The target was a GNAT superfamily N-acetyltransferase from Allobranchiibius.

Target sequence: MLSALTIRESGPNDWRAAGELRWVWDIEDGDAPAYEHDEFVRTFADWIGAQQGTHTCWVAQEGDDIVGMAFLVRTPRPPRPSTGDRWVAEIQSVYVPASHRGRGIGSQLVDTLIERARTAGADRVIVHSRPKSVQVYHRAGFATTPLLMERTP

Starting nanobody, numbered sequentially along the chain: QVQLQESGGGLVQPGGSLRLSCAASGSISNMNRLGWYRQDPGKGRELVALILLSGFPYYAGSVKGRFTISRDNAKNTVYLEMSSLKPEDTAVYYCNAVRLRASSAGNGFWGQGTQVTVSS

All structures and effects on binding were computed rather than measured, and may be mistaken.

The first step was Gly106Asn, in the binder's CDR3, and its predicted effect was positive. Neither residue made a lasting contact with the target, but nearby binder Ser104 gained a backbone-to-backbone hydrogen bond with target Asn13. Replacing a flexible glycine may have influenced the shape of the loop. This design became the current lead.

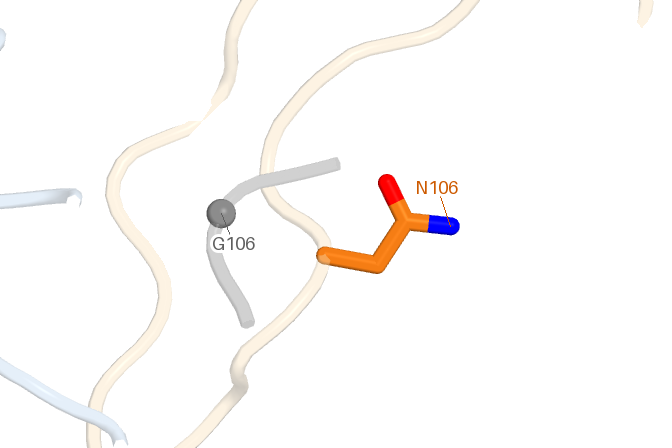
Gly106Asn, with the old side chain gray and the new one orange; target residues, blue in the close-ups, are too distant to appear here. Here and below, any dashes link polar atoms that lie close in one sampled model; some don't hold up in repeat predictions, and the text doesn't count them.

Next came Leu100Phe + Ser103Thr, both in CDR3, which was expected to reduce affinity and was set aside. Leucine had rested against target Ala17, Glu20 and Leu21. The larger phenylalanine traded Ala17 for Val24, further along that helix, while keeping the backbone bond to target Ile66. Position 103 switched its backbone hydrogen bond from target Asp14 to Asn13, and binder Ser104 lost its own to Asn13. Either swap could have been responsible.

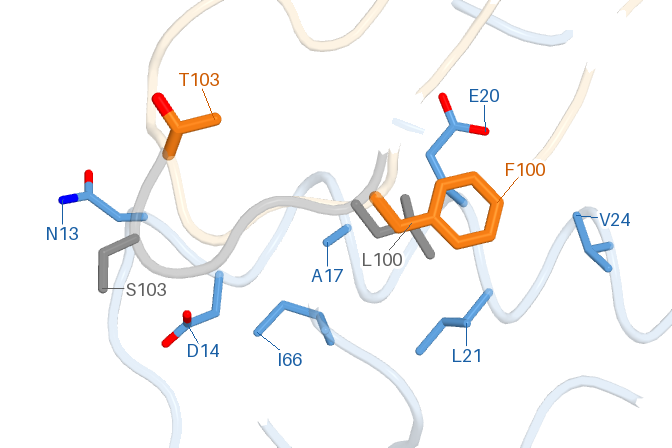
Leu100Phe + Ser103Thr, with target Asn13, Asp14, Ala17, Glu20, Leu21, Val24 and Ile66.

Arg33Glu + Arg99Gly, in CDR1 and CDR3 respectively, was predicted to diminish binding sharply and was dropped. Binder Arg33 had formed a salt bridge with target Glu20 and a hydrogen bond with His37, while binder Arg99 had paired with target Asp65. The variant could not be placed reliably, so its contacts were unknown. Removing positive charges and adding a negative one plausibly suited this acidic surface poorly.

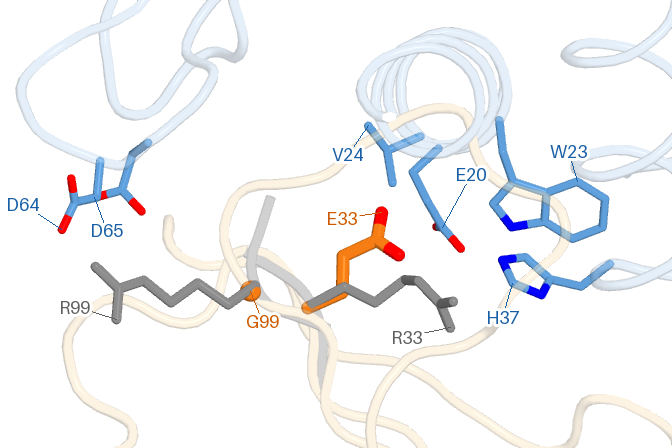
Arg33Glu + Arg99Gly laid onto the earlier design's pose, with target Glu20, Trp23, Val24, His37, Asp64 and Asp65.

The CDR3 pair Ser103Gly + Ser104Asp was expected to enhance affinity and became the current lead. Glycine kept the backbone hydrogen bond to target Asp14, an interaction that needs no side chain. Aspartate gave up the backbone bond to target Asn13 and only grazed that residue. These contacts did not explain the gain.

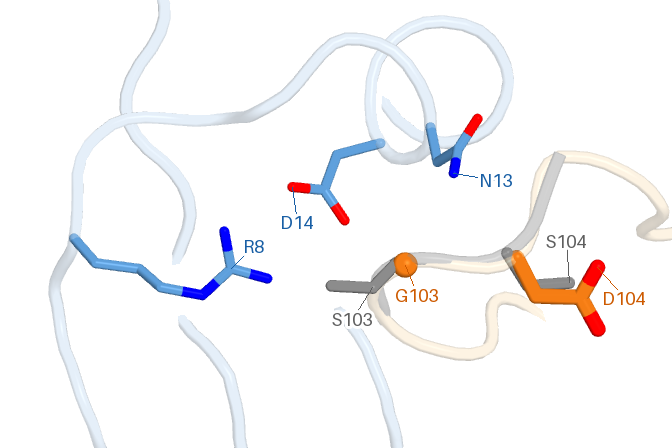
Ser103Gly + Ser104Asp, beside target Arg8, Asn13 and Asp14.

Asn106Gly restored the original CDR3 glycine, with a negative predicted effect, so asparagine stayed. Once again, neither residue held on to the target. The comparison had now favored asparagine in both directions, consistent with an indirect role in shaping the loop.

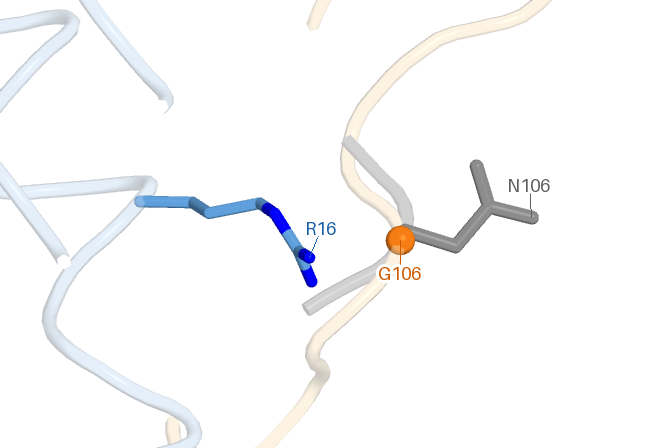
Asn106Gly, with target Arg16.

In the same loop, Asp104Gly was predicted to diminish binding, and the current lead stood. Where aspartate had only brushed target Asn13, glycine recovered the backbone hydrogen bond to it. An extra hydrogen bond was therefore no guarantee of improvement. Added flexibility may have carried a cost that the contacts did not show.

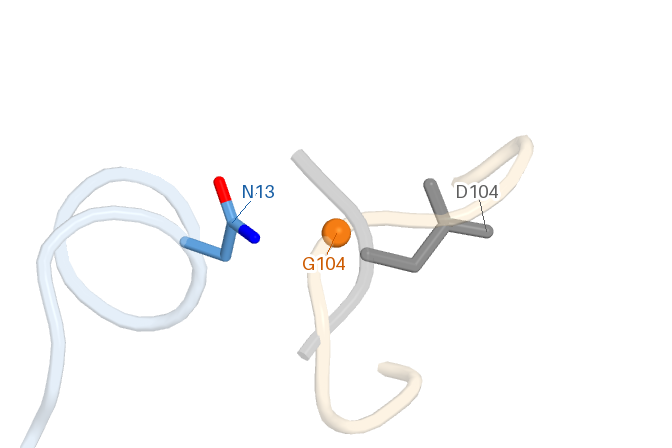
Asp104Gly, next to target Asn13.

For Arg99Thr, also in CDR3, the predicted effect was strongly negative, and arginine was retained. The salt bridge to target Asp65 disappeared and the short, neutral threonine found no stable partner, although binder Leu100 gained packing against target Ile66. The charge pair appeared important, at least in the binder as it then stood.

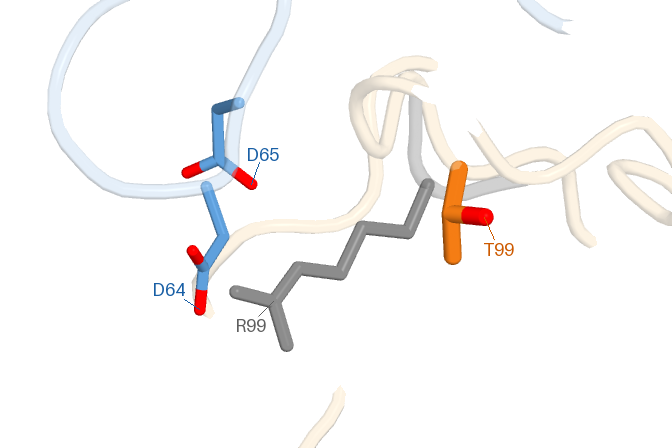
Arg99Thr, with target Asp64 and Asp65.

The following step, Leu100Glu + Asp104Asn in CDR3, was expected to reduce affinity greatly and was discarded. No dependable bound arrangement emerged. Leucine had nestled against target Ala17, Glu20 and Leu21, so glutamate would have brought a charge into a partly nonpolar site beside another acid. That seemed a likelier cause than altering the light touch of position 104 on target Asn13, but the swaps were not tested apart.

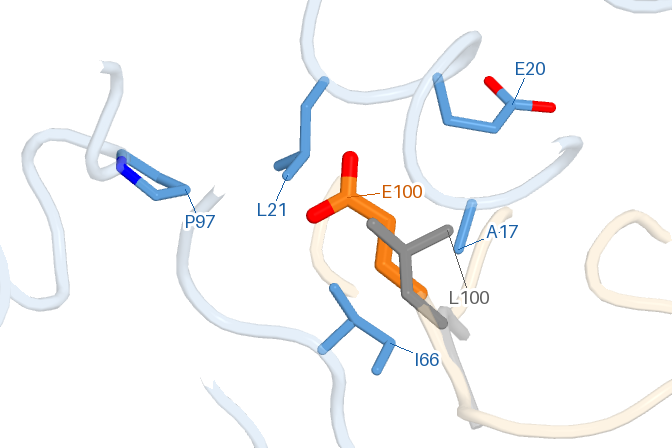
Leu100Glu, among target Ala17, Glu20, Leu21, Ile66 and Pro97.

Asn106Trp had a negative predicted effect and was not kept. The large ring reached from CDR3 to lie against target Arg16 and Glu20, whereas asparagine had no regular partner. The added contact did not account for the result; perhaps the loop accommodated so much bulk poorly.

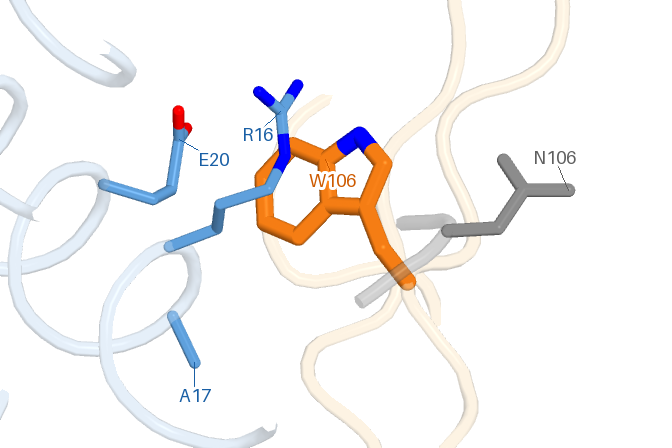
Asn106Trp, with target Arg16, Ala17 and Glu20.

One position earlier, Ala105Ser left predicted binding about the same, so alanine remained. It had packed against target Asn13 and made a backbone hydrogen bond to Arg16, while the more polar serine only skimmed both. Those interactions seemed to contribute little on balance.

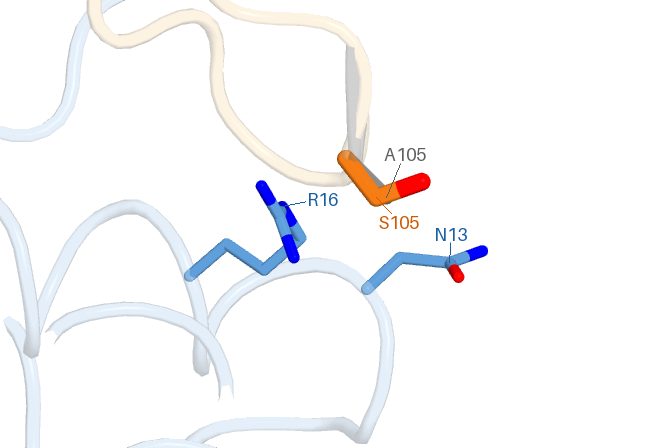
Ala105Ser, near target Asn13 and Arg16.

Arg33Tyr + Pro57Lys + Asp104Ser, one swap in each CDR, was predicted to boost binding and became the current lead. Tyrosine replaced the salt bridge to target Glu20 with a hydrogen bond, still bonded to His37, and lay against Glu20, Trp23 and Val24. A ring tipped with a hydroxyl plausibly suited this mixed polar and nonpolar patch. The binder's framework Tyr37 also engaged target Trp23 and His37, while binder Tyr58 left target Pro33.

Lys57, like the proline before it, made no persistent contact, and Ser104 restored the backbone bond to target Asn13. The most visible changes surrounded position 33, but the credit belonged to the combination.

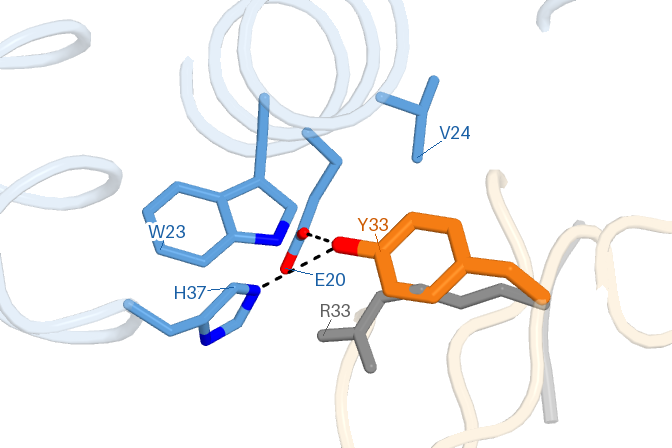
Arg33Tyr, with target Glu20, Trp23, Val24 and His37.

With Leu53Lys + Arg99Val + Ala105Pro, the predicted effect was neutral, and the current lead was unchanged. In CDR2, lysine leaned on target Ser99 as leucine had. In CDR3, valine lost the salt bridge to target Asp65, and proline sat more firmly against target Asn13. Binder Phe56 lost contact with target Ile27, and binder Ser104 its bond to Asn13. Arg99 was thus dispensable here, perhaps because the other swaps compensated or the remodelled interface depended on it less.

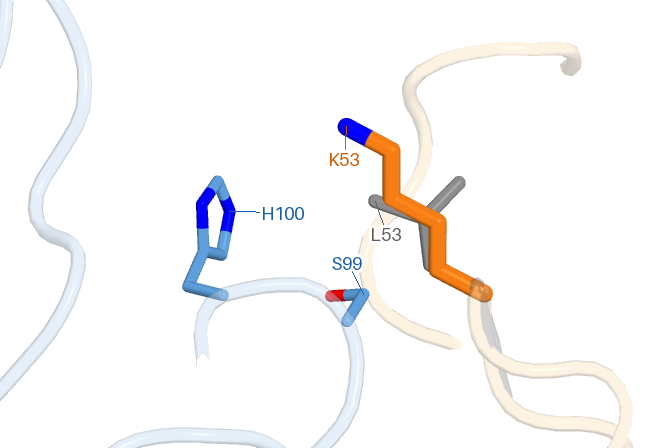
Leu53Lys, beside target Ser99 and His100.

Leu53Ala + Arg99Lys was expected to make little difference to affinity and was not adopted. The small alanine in CDR2 scarcely reached target Ser99, while lysine in CDR3 preserved the salt bridge to target Asp65. This suggested that bulk at position 53 mattered little and that either positive side chain could serve at 99.

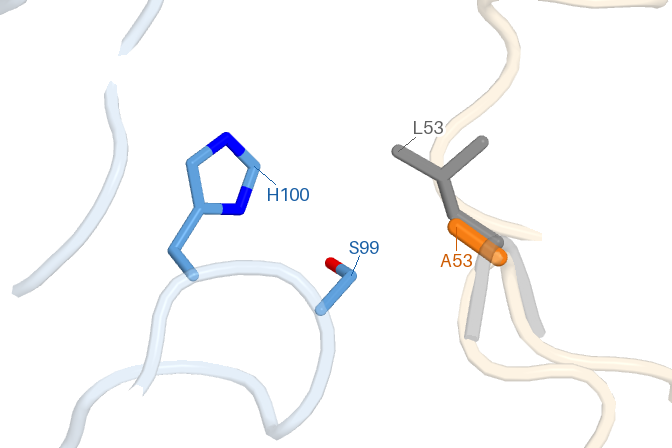
Leu53Ala, with target Ser99 and His100.

Predicted binding held roughly level with Phe56Glu + Ala105Pro, so the current lead remained. In CDR2, phenylalanine had covered target Ile27 and Glu28, whereas glutamate put a like charge near Glu28. The CDR3 proline again settled against target Asn13. Binder Tyr33, Leu47 and Leu52 lost packing against target Trp23, Pro33 and Glu28 respectively. However, the binder's framework Arg45 gained salt bridges to target Glu36 and Asp38, and binder Tyr58 met Glu28, which may have offset the losses.

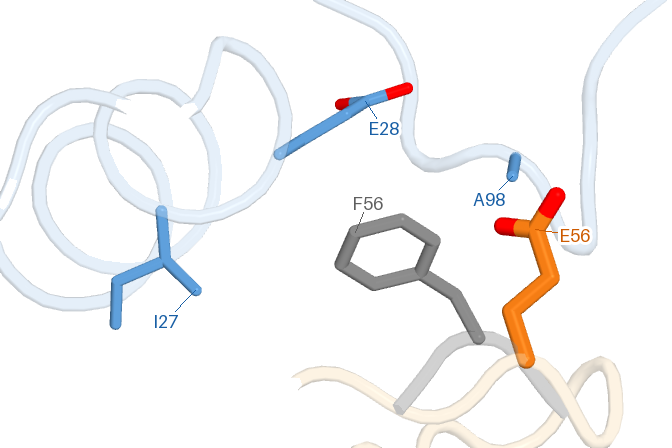
Phe56Glu, near target Ile27, Glu28 and Ala98.

Tyr33Ala + Arg99Thr + Arg101Lys had no clear predicted effect and was not carried forward. Alanine shed the CDR1 tyrosine's interactions, leaving only a faint touch on target Val24. In CDR3, threonine again lost the bridge to target Asp65, but Lys101 took it over and pressed against Asp64, residues that Arg101 had merely grazed. Binder Leu100 gained packing with target Ile66, and binder Ser104 lost its bond to target Asn13. The relocated bridge might explain why threonine was tolerated this time, though the contacts did not show why tyrosine could be spared.

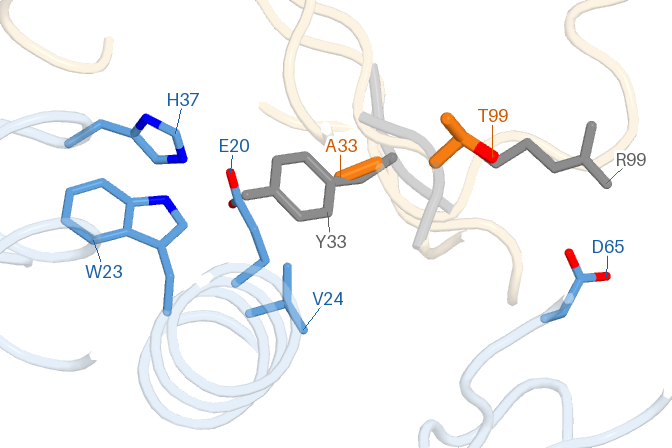
Tyr33Ala + Arg99Thr, with target Glu20, Trp23, Val24, His37 and Asp65.

On its own, Arg101Lys was predicted neither to boost nor to diminish binding appreciably, and arginine stayed. Both side chains only brushed target Asp64, Asp65 and Ile66. The same shifts at binder Leu100 and Ser104 recurred. With Arg99 present, lysine formed no salt bridge, suggesting that it stepped in only when Asp65 was free.

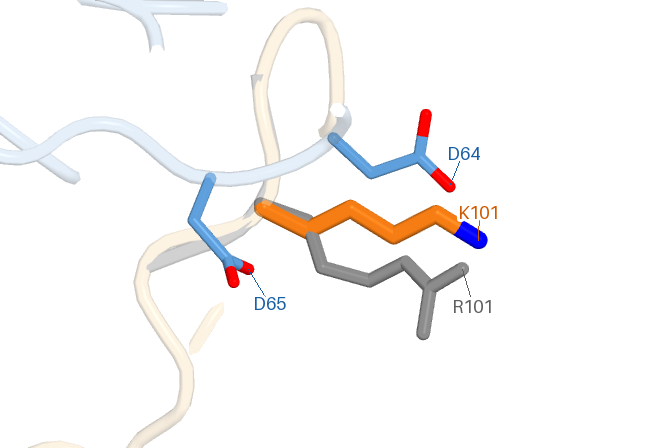
Arg101Lys, beside target Asp64 and Asp65.

The best design overall came from the Arg33Tyr + Pro57Lys + Asp104Ser step. Since position 104 had returned to serine, it differed from the start by Arg33Tyr + Pro57Lys + Ser103Gly + Gly106Asn. Together these swaps were expected to enhance affinity greatly, and the interface was modelled with confidence.

Final sequence: QVQLQESGGGLVQPGGSLRLSCAASGSISNMNYLGWYRQDPGKGRELVALILLSGFKYYAGSVKGRFTISRDNAKNTVYLEMSSLKPEDTAVYYCNAVRLRAGSANNGFWGQGTQVTVSS

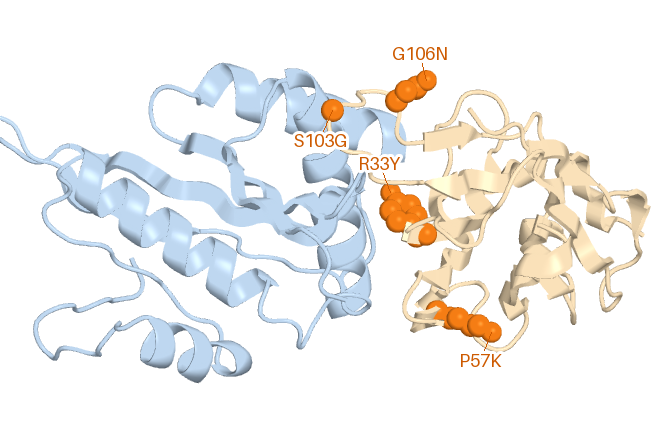
The whole final complex, with the target pale blue, the binder pale orange and the side chains that differ from the start as orange spheres.

The predictions favored a binder that covered the target's helical face with nonpolar and aromatic side chains. Leucine at binder position 100 fitted against target Ala17, Glu20 and Leu21. Binder Leu47, Leu50, Leu52, Phe56 and Tyr58 covered the patch around target Val24, Ile27 and Glu28, while framework Tyr37 and Trp110 between them met target Trp23, His37 and Asp38. Tyrosine at binder position 33 offered both packing and hydrogen bonds, although it and Phe56 were each replaceable in certain combinations.

In CDR3, the predictions favored a positive side chain within reach of target Asp65, usually from position 99, though one combination managed without that bridge. Backbone bonds from binder positions 100, 102 and 103 tied the loop to target Ile66, Asp64 and Asp14. Asparagine was preferred to glycine or tryptophan at 106, whereas 101 and 105, like 53 in CDR2, accepted the alternatives tried.

They argued against glycine at 104 and against removing the charge at 99 with no other change. With less certainty, because those swaps came in pairs, they also disfavored glutamate at 33 or 100, near target Glu20, and phenylalanine in place of Leu100.